# Tuning a minibinder to a site of mixed charge and nonpolar surface

Nonpolar side chains gain from being buried, while charged ones pay for losing their water unless they find a partner. This site on an anti-sigma regulatory factor, a Ser/Thr protein kinase from Lachnospiraceae, presents both kinds. Its helices set glutamates among leucines and methionines, and a nearby loop is rich in positive charge.

The structures and outcomes described here are all computed, by predicting each complex and assessing its interface, rather than measured.

Target sequence: MGDIKELTIEARLENIERAIDFINSELEKKGCMFDVMQRIDLALEEMLVNVSHYAYGESKGEAKVEISFPEEGLVQLDIWDKGIPYDPTKKEDPDVTIPLKQRKKGGLGIYMTKMVMDEMSYEYIDGRNHTILRKDLNKKVII

Starting binder, 64 residues: SEMDRLLAKGRFYMYKGFLAIFLGPDEDREEIIKELSEIAEELSKDPKYSYFVNRIRSTIDKLR

This is the structural model for those sequences.
Amino acid sequence: MGDIKELTIEARLENIERAIDFINSELEKKGCMFDVMQRIDLALEEMLVNVSHYAYGESKGEAKVEISFPEEGLVQLDIWDKGIPYDPTKKEDPDVTIPLKQRKKGGLGIYMTKMVMDEMSYEYIDGRNHTILRKDLNKKVII
Amino acid sequence: SEMDRLLAKGRFYMYKGFLAIFLGPDEDREEIIKELSEIAEELSKDPKYSYFVNRIRSTIDKLR
Repeated sequence: MGDIKELTIEARLENIERAIDFINSELEKKGCMFDVMQRIDLALEEMLVNVSHYAYGESKGEAKVEISFPEEGLVQLDIWDKGIPYDPTKKEDPDVTIPLKQRKKGGLGIYMTKMVMDEMSYEYIDGRNHTILRKDLNKKVII
Repeated sequence: SEMDRLLAKGRFYMYKGFLAIFLGPDEDREEIIKELSEIAEELSKDPKYSYFVNRIRSTIDKLR
């Protein structure tokens, strides 16, 4: 892997913008197109909202966001937290055709993350949740 | 909290909005815009949510 840049924030909603600004600065240095950047932002937003709401319950905790470029034109995000084990890749895809009032909370954001990113994986290791997201910056998302 | 629940609802409608844009079912757009507008107004009362209010309003603009 190439050089890794990282940012640690308290896992609170008001700190998510700092993490988004951080990755967008690095993506801009790589010439990432705006539409692609917005899709990556959507994925990171979903991950960090989940950490802020669910990882620590009523307790306080941190989220660490790492960004790296393992190959030219390929971005990797690594999101770490020390909260309760939670694997987002095990969520069932929602039925987007049923009325909103009848749907479970969550699930749609993970579905959208899977749609906009090229890879999503998860591990729980050394007392930490570790979520890995990858995207080819030159690959268009077709839906 | 009540505001956190409202944010969750806002993110849900925001994701529905993106699906409507990608897949094209026009009838859902007006309801999505209505719900997002109401949610953004309520969330805007607390600067904690300002980033997400901006995201919601951007989504409304794309749906129109």

The binder initially meets the target through its first and third helices and the loop leading into the third. Each round makes substitutions in the baseline, the best binder up to that point.

## Round 1: tyrosine 51 to lysine, arginine 55 to proline

In the binder's third helix, Tyr51 lies against target Glu17 and Ile20 and hydrogen-bonds to target Glu45, with which binder Arg55 forms a salt bridge.

The variant ranks far worse and cannot be placed reliably on the target. Both partners of Glu45 have been replaced, and proline probably disturbs the helix too.

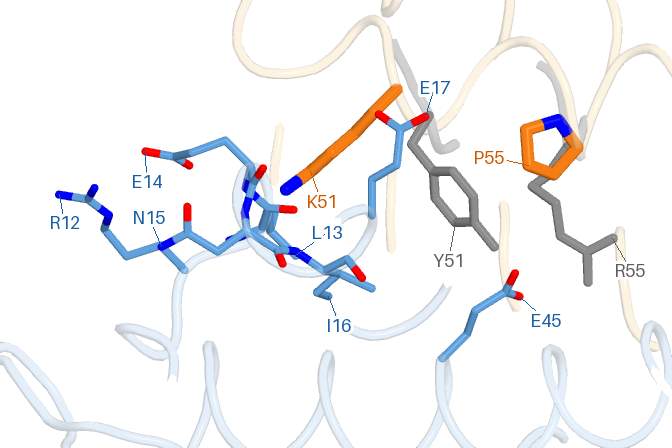
Tyrosine 51 to lysine and arginine 55 to proline, overlaid on the earlier pose near target Glu17 and Glu45, with old side chains gray, new ones orange and target residues blue. Here and below, any dashes link polar atoms that lie close in one sampled model; the text counts only contacts that most of the models share.

## Round 2: arginine 11 to serine, tyrosine 13 to alanine

In the binder's first helix, Arg11 pairs with target Glu46 and touches target Val49. Binder Tyr13 only grazes target Leu100.

The pair is computed to be strongly unfavorable, leaving the binding mode uncertain. Serine is short and uncharged, so losing the salt bridge is the likelier cause.

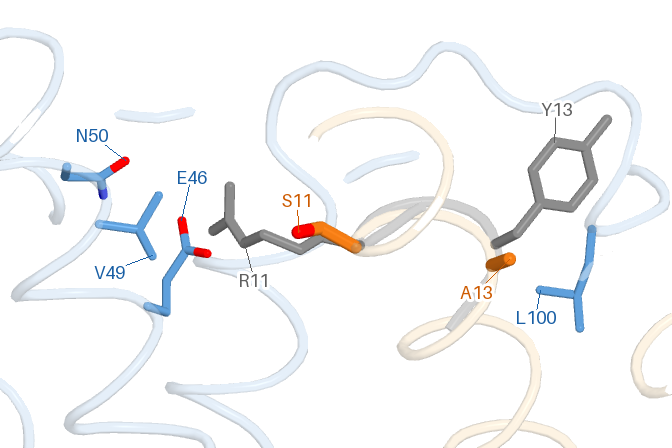
Arginine 11 to serine and tyrosine 13 to alanine, with target Glu46, Val49 and Leu100.

## Round 3: aspartate 4 to glutamate, tyrosine 13 to arginine

Both binder positions are peripheral: Asp4 brushes target Leu13 and His53, as Tyr13 does target Leu100.

This design comes out behind in the prediction. Neither new residue holds a contact, and although binder Asp28 gains a salt bridge to target Lys101, binder Phe52 leaves target Ile16. These scattered shifts offer no clear explanation.

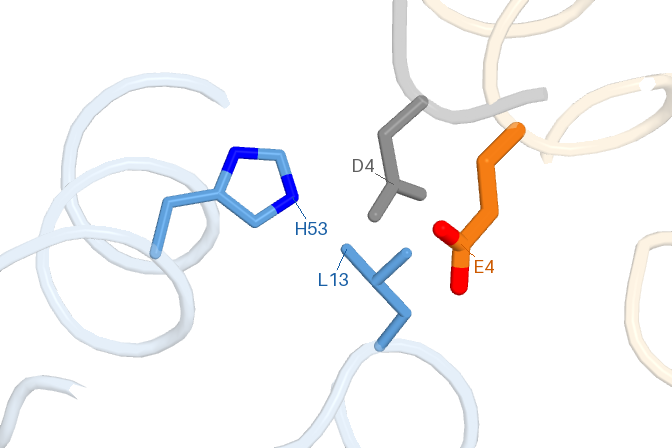
Aspartate 4 to glutamate, beside target Leu13 and His53.

## Round 4: arginine 11 to lysine, phenylalanine 22 to histidine, tyrosine 51 to arginine, arginine 55 to alanine

Binder Arg11 engages target Glu46, and binder Tyr51 and Arg55 engage target Glu45. Late in the first helix, Phe22 rests against target Arg39 and Met112.

The combination ranks far worse, with no dependable model of the complex. Disturbing the partners of both glutamates is a plausible cause, though no substitution can be singled out.

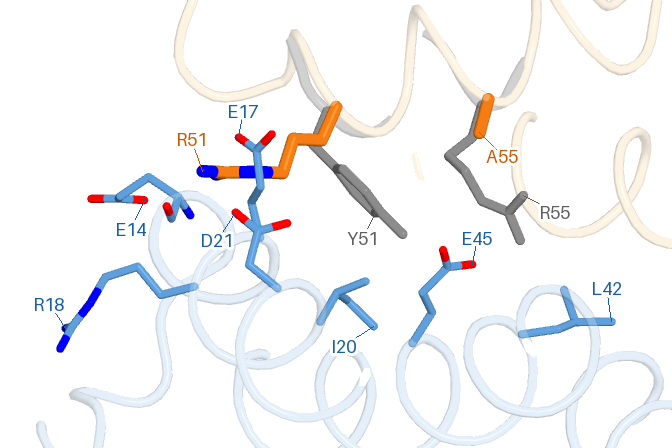
Tyrosine 51 to arginine and arginine 55 to alanine, overlaid on the earlier pose near target Glu17, Ile20 and Glu45.

## Round 5: tyrosine 49 to isoleucine, arginine 55 to histidine

Binder Tyr49 touches target Leu13 from a loop, while binder Arg55 bridges to target Glu45.

The change is predicted to be highly deleterious, and the binder's placement becomes uncertain. Histidine, shorter than arginine and mostly uncharged, probably cannot sustain the bridge.

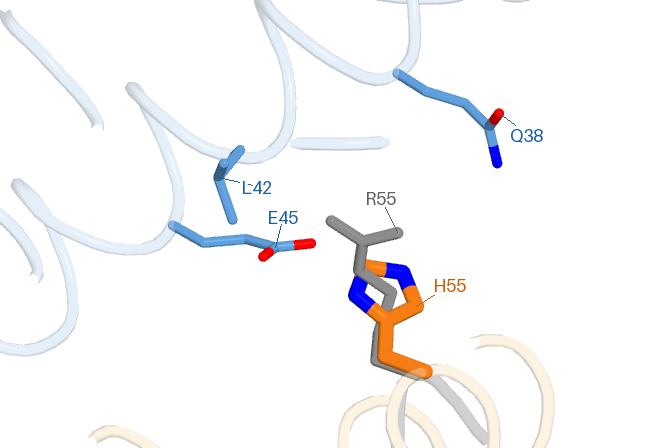
Arginine 55 to histidine, overlaid on the earlier pose near target Gln38, Leu42 and Glu45.

## Round 6: phenylalanine 22 to tryptophan, aspartate 28 to tyrosine

Binder Phe22 contacts target Arg39 and Met112. Asp28, in the binder's second helix, has no lasting partner.

The variant ranks better and replaces the starting design as the baseline. Trp22 additionally reaches target Met115, Val116 and Ile143, while Tyr28 settles against target Leu100 and Lys101. Binder Lys16 also gains hydrogen bonds to the target backbone. The broader interface may explain the gain, but the share of each substitution is unknown.

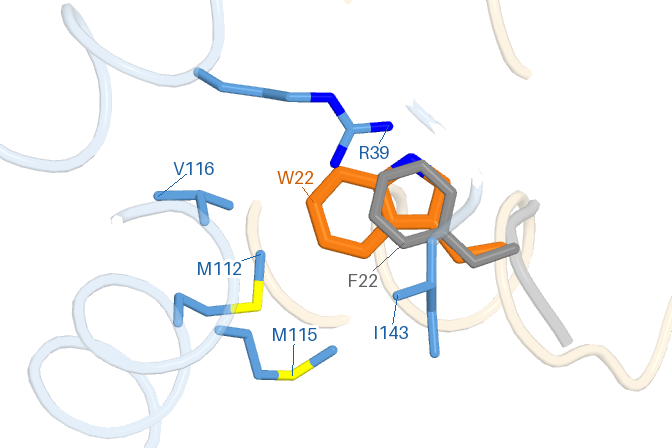
Phenylalanine 22 to tryptophan, among target Arg39, Met112, Met115, Val116 and Ile143.

## Round 7: leucine 7 to phenylalanine, lysine 16 to tyrosine

In the first helix, binder Leu7 touches target Leu13, and binder Lys16 hydrogen-bonds to the backbone of target Leu100, Lys101 and Arg103.

The pair is predicted to be neutral and is not kept. Phe7 extends to target Val49 and His53, while Tyr16 lies against target Leu100, Arg103 and Leu108. Added packing may simply offset the lost hydrogen bonds.

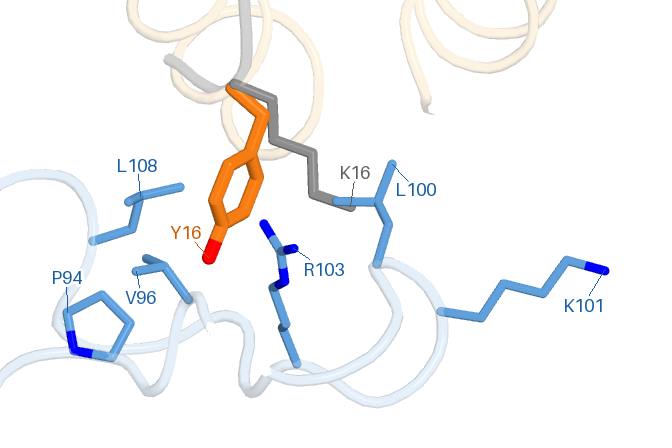
Lysine 16 to tyrosine, with target Leu100, Lys101, Arg103 and Leu108.

## Round 8: phenylalanine 12 to tryptophan, glutamate 31 to arginine

Binder Phe12 sits against target Lys104, Lys105 and Leu108. From the second helix, binder Glu31 forms a salt bridge with target Lys101.

This variant falls far behind in the prediction and yields no trustworthy arrangement. Tryptophan may be too bulky beside the loop, and arginine could turn attraction into repulsion.

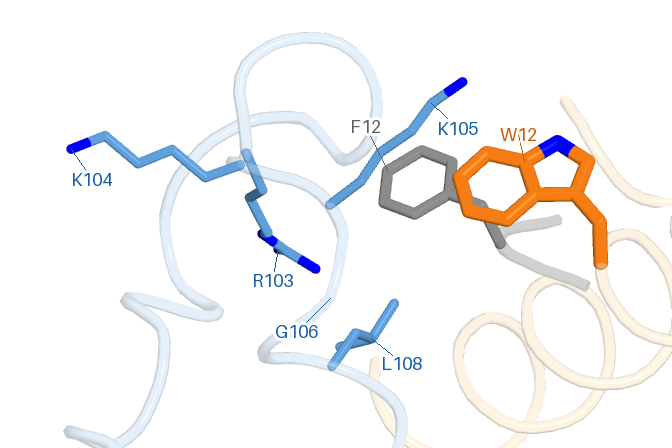
Phenylalanine 12 to tryptophan, near target Lys104, Lys105 and Leu108.

## Round 9: threonine 59 to valine, lysine 62 to serine

Near the binder's C-terminus, Thr59 makes no consistent contact and Lys62 only skims target Gln38.

The design ranks about level with the baseline, which stays. Neither new residue engages the target, suggesting that this end contributes little.

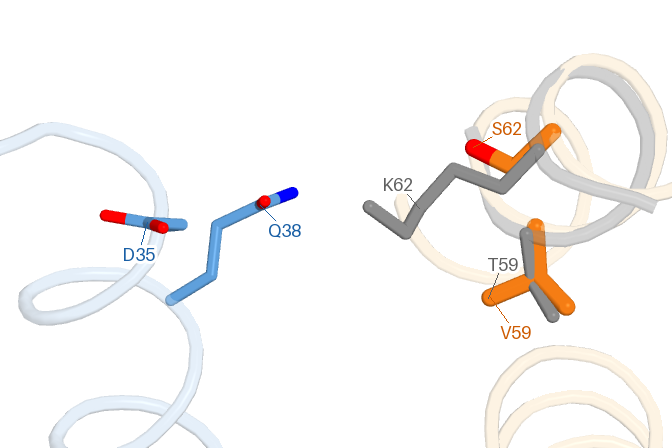
Threonine 59 to valine and lysine 62 to serine, with target Asp35 and Gln38.

## Round 10: leucine 7 to phenylalanine, lysine 9 to aspartate, lysine 16 to tyrosine, phenylalanine 18 to isoleucine

Along the binder's first helix, Leu7 touches target Leu13, Lys9 has no regular partner, Lys16 bonds to the target backbone, and Phe18 contacts target Leu42 and Met112.

The set is computed to be favorable, and all four substitutions enter the baseline. Phe7 and Tyr16 repeat their round 7 contacts, Ile18 keeps those of phenylalanine, and Asp9 forms a salt bridge with target Lys105. Because round 7 is neutral, the gain probably involves Asp9 or Ile18. An acid should suit this basic loop better than a lysine does.

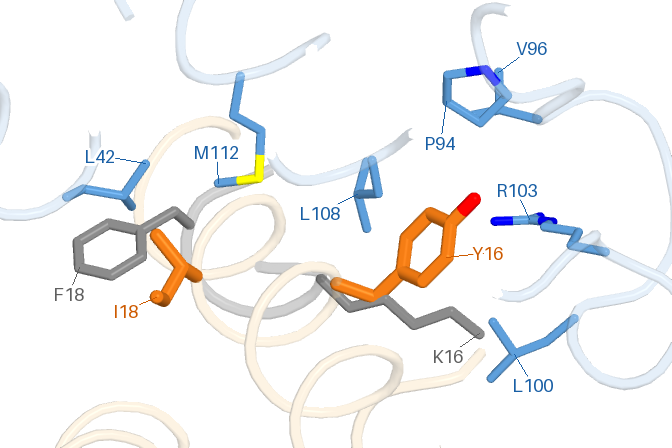
Lysine 16 to tyrosine and phenylalanine 18 to isoleucine, with target Leu42, Leu100, Arg103 and Met112.

## Round 11: phenylalanine 12 to arginine, tryptophan 22 to phenylalanine

Binder Phe12 now meets target Leu100, Arg103 and Lys105. Binder Trp22 spans target Arg39, Leu42, Met112, Val116 and Ile143.

The result ranks far worse. Arg12 puts positive charge beside target Lys105, whose bridge to binder Asp9 disappears, and Phe22 misses target Leu42 and Met112. Repulsion is the stronger suspect, since the starting design accommodates Phe22.

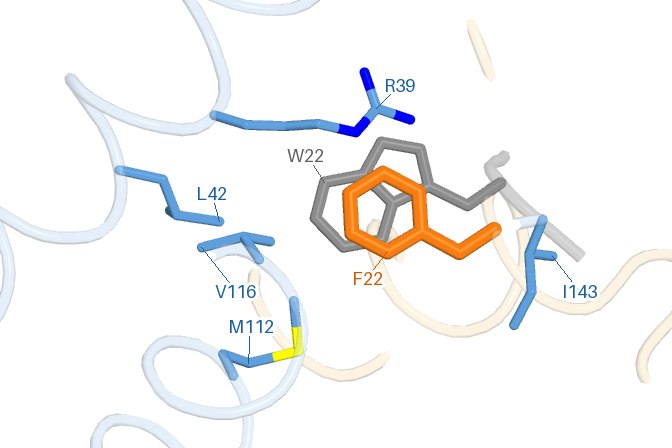
Tryptophan 22 to phenylalanine, among target Arg39, Leu42, Met112 and Val116.

## Round 12: arginine 11 to histidine, tyrosine 13 to tryptophan, tyrosine 16 to glutamine, tyrosine 28 to histidine

Binder Arg11 pairs with target Glu46, and all three tyrosines touch target Leu100.

Together the substitutions are predicted to be strongly deleterious. Trp13, Gln16 and His28 still reach that leucine, and Gln16 hydrogen-bonds to target Arg103. His11 keeps target Val49 but loses the salt bridge, which is probably the main cost.

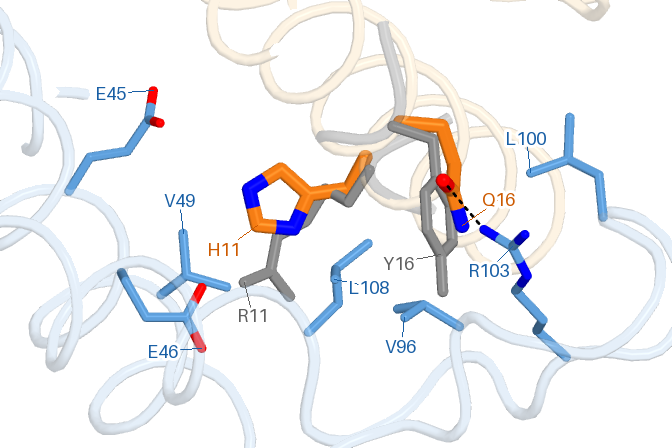
Tyrosine 16 to glutamine and arginine 11 to histidine, with target Glu46, Val49, Leu100 and Arg103.

## Round 13: glutamate 35 to arginine, tyrosine 51 to phenylalanine

Binder Glu35, in the second helix, bridges to target Lys101. Binder Tyr51 touches target Glu17 and hydrogen-bonds to target Glu45.

The prediction puts this variant behind. Phe51 contacts target Ile16 and Glu45 but has no hydroxyl to donate, and target Lys101 loses its bridges to binder positions 31 and 35. Either polar loss could be responsible.

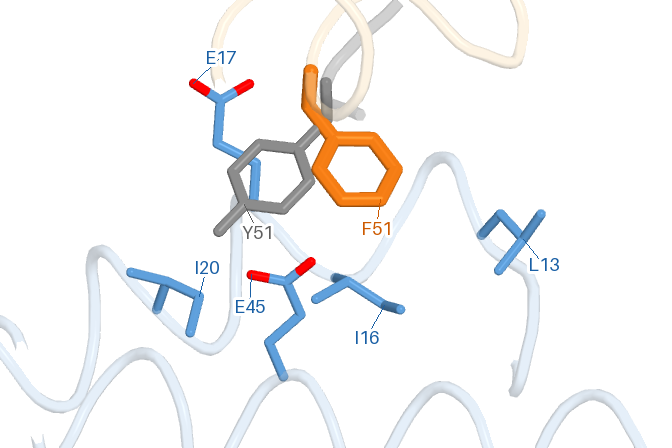
Tyrosine 51 to phenylalanine, near target Ile16, Glu17 and Glu45.

## Round 14: arginine 11 to tyrosine, leucine 23 to valine

Binder Arg11 engages target Glu46 and Val49, while binder Leu23 leans on target Ile143.

This pair is computed to be very unfavorable. Tyr11 retains the valine contact without the salt bridge, and Val23 hardly reaches the isoleucine. As in round 12, packing alone seems a poor replacement for arginine's charge pairing.

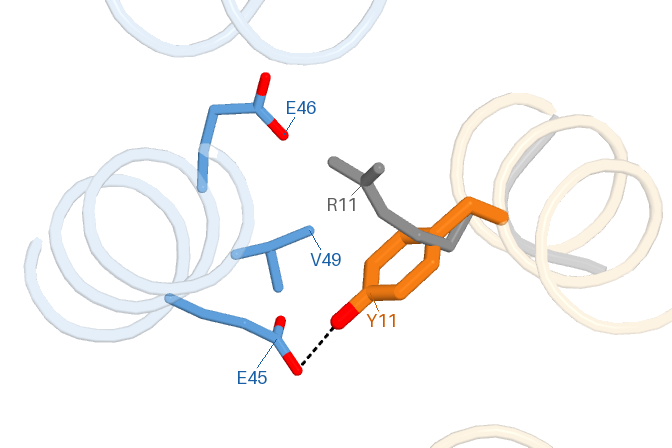
Arginine 11 to tyrosine, beside target Glu45, Glu46 and Val49.

## Round 15: phenylalanine 12 to valine, tyrosine 16 to lysine, leucine 19 to glutamate, tyrosine 51 to phenylalanine

Binder Phe12 and Tyr16 both meet target Leu100 and Arg103. Binder Leu19 touches target Met112, and binder Tyr51 bonds to target Glu45.

The design ranks far worse. Val12 keeps only a glancing contact with target Leu108, Lys16 no longer reaches that leucine, and Phe51 lacks the hydrogen bond. Glu19 gains a salt bridge to target Arg103, apparently too little to compensate.

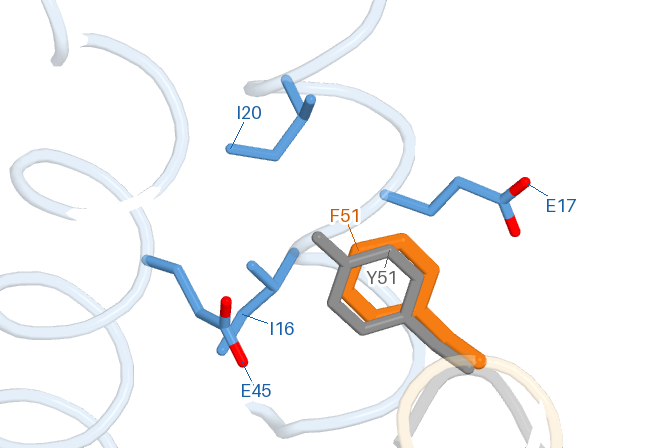
Tyrosine 51 to phenylalanine, with target Ile16, Glu17, Ile20 and Glu45.

## Round 16: tryptophan 22 to alanine, glutamate 31 to aspartate

Binder Trp22 covers the patch around target Met112 and Val116, and binder Glu31 pairs with target Lys101.

The variant comes out about even in the prediction, so the baseline stands. Ala22 touches only target Ile143, and Asp31 loses the bridge. New contacts elsewhere, including binder Leu19 with target Ile143, may compensate but do not fully explain this tolerance. An extensively packed residue can still be dispensable.

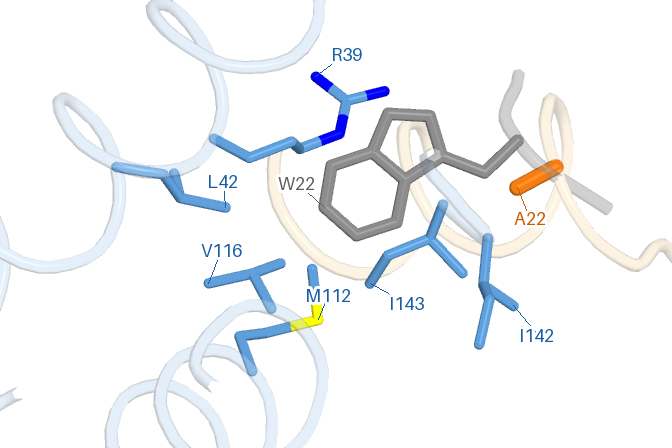
Tryptophan 22 to alanine, among target Arg39, Met112, Val116 and Ile143.

## Round 17: tyrosine 16 to asparagine, leucine 23 to threonine

Binder Tyr16 lies against target Leu100, Arg103 and Leu108, and binder Leu23 against target Ile143.

The pair is predicted to be beneficial and joins the baseline. Asn16 keeps target Leu100 and hydrogen-bonds to target Arg103, Thr23 retains the isoleucine contact, and binder Leu19 shifts from target Met112 to Val96. Smaller polar residues may suit these loop-facing positions, though neither is tested alone.

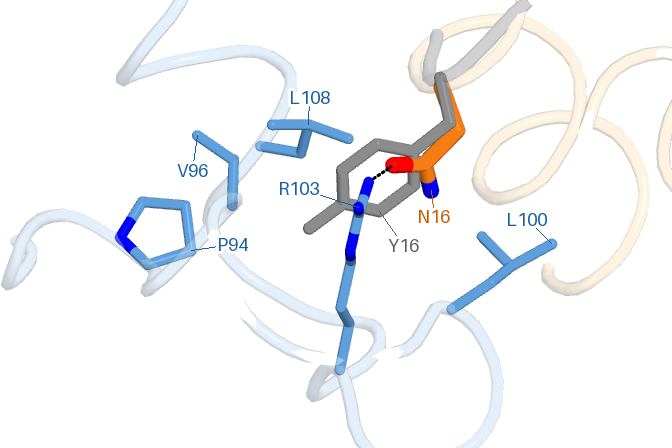
Tyrosine 16 to asparagine, with target Val96, Leu100, Arg103 and Leu108.

## Round 18: asparagine 16 to tyrosine, lysine 62 to glutamate

Binder Asn16 touches target Leu100 and bonds to target Arg103, while binder Lys62 just brushes target Gln38.

The ranking is essentially unchanged, and neither substitution is kept. Tyr16 trades the hydrogen bond for packing against target Val96, Arg103 and Leu108, and Glu62 finds no partner. This hints that Thr23 contributes to the round 17 gain, although Glu62 clouds the comparison.

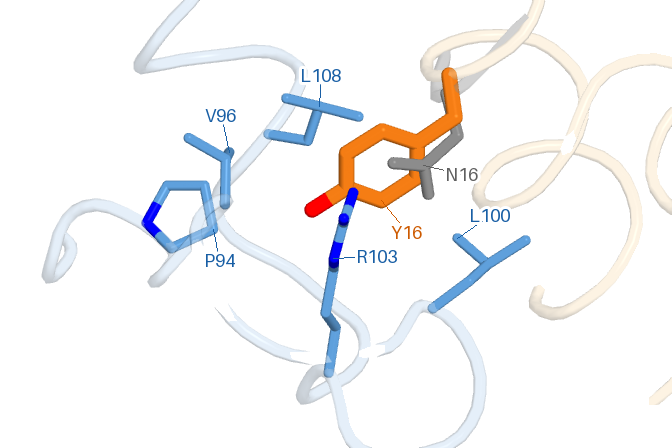
Asparagine 16 to tyrosine, near target Val96, Leu100, Arg103 and Leu108.

## Round 19: asparagine 16 to tyrosine, leucine 19 to phenylalanine

Binder Asn16 engages target Leu100 and Arg103, and binder Leu19 touches target Val96.

This variant ranks worse. Tyr16 again exchanges the hydrogen bond for packing, while Phe19 contacts target Met112 and Met115 instead of Val96. Since tyrosine is tolerated in round 18, the larger ring at position 19 is the likelier liability.

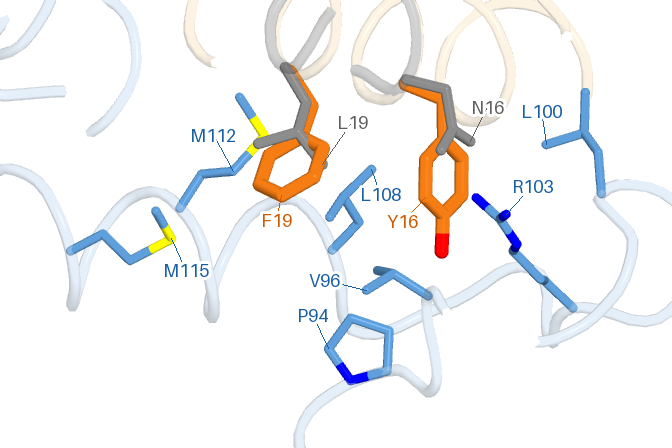
Asparagine 16 to tyrosine and leucine 19 to phenylalanine, with target Val96, Arg103, Met112 and Met115.

## What the predictions favor at this site

The best design is the round 17 baseline, which ranks far better than the start and has a confidently predicted interface. It carries Phe7, Asp9, Asn16, Ile18, Trp22, Thr23 and Tyr28.

Final sequence: SEMDRLFADGRFYMYNGILAIWTGPDEYREEIIKELSEIAEELSKDPKYSYFVNRIRSTIDKLR

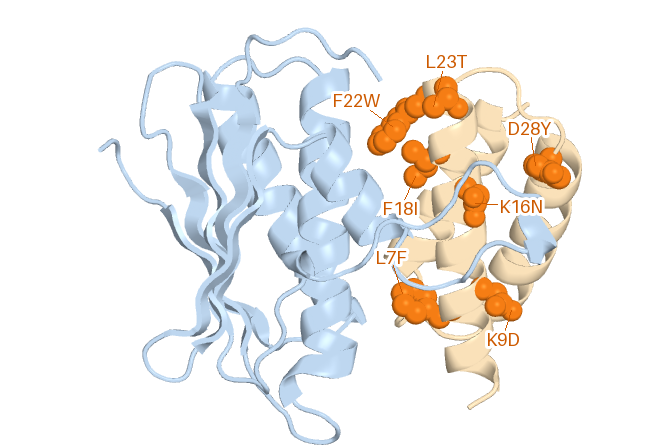
The final complex, with the target pale blue, the binder pale orange and side chains that differ from the start as orange spheres.

Above all, the predictions favor keeping partners for the target's glutamates: arginine at binder position 11 for Glu46, and tyrosine at 51 and arginine at 55 for Glu45. They also favor phenylalanine at binder position 12, against the basic loop. Every variant altering one of these ranks worse, although always in company with other substitutions. Binder Tyr15 and Phe52 look central in the models but are never varied.

Around that core, the favored designs put an acid at binder position 9 for target Lys105, an aromatic ring at 28 for target Leu100, and nonpolar residues at 7 and 18. Binder position 16 accepts asparagine or tyrosine, 23 accepts threonine, and 22 tolerates even alanine, while 59 and 62 seem to matter little.

The predictions argue against arginine at binder positions 12, 31 and 35, near the target's lysines, and against phenylalanine or glutamate in place of binder Leu19. Most consistently, they disfavor giving up a salt bridge or hydrogen bond to target Glu45 or Glu46, even when the replacement still packs against the target.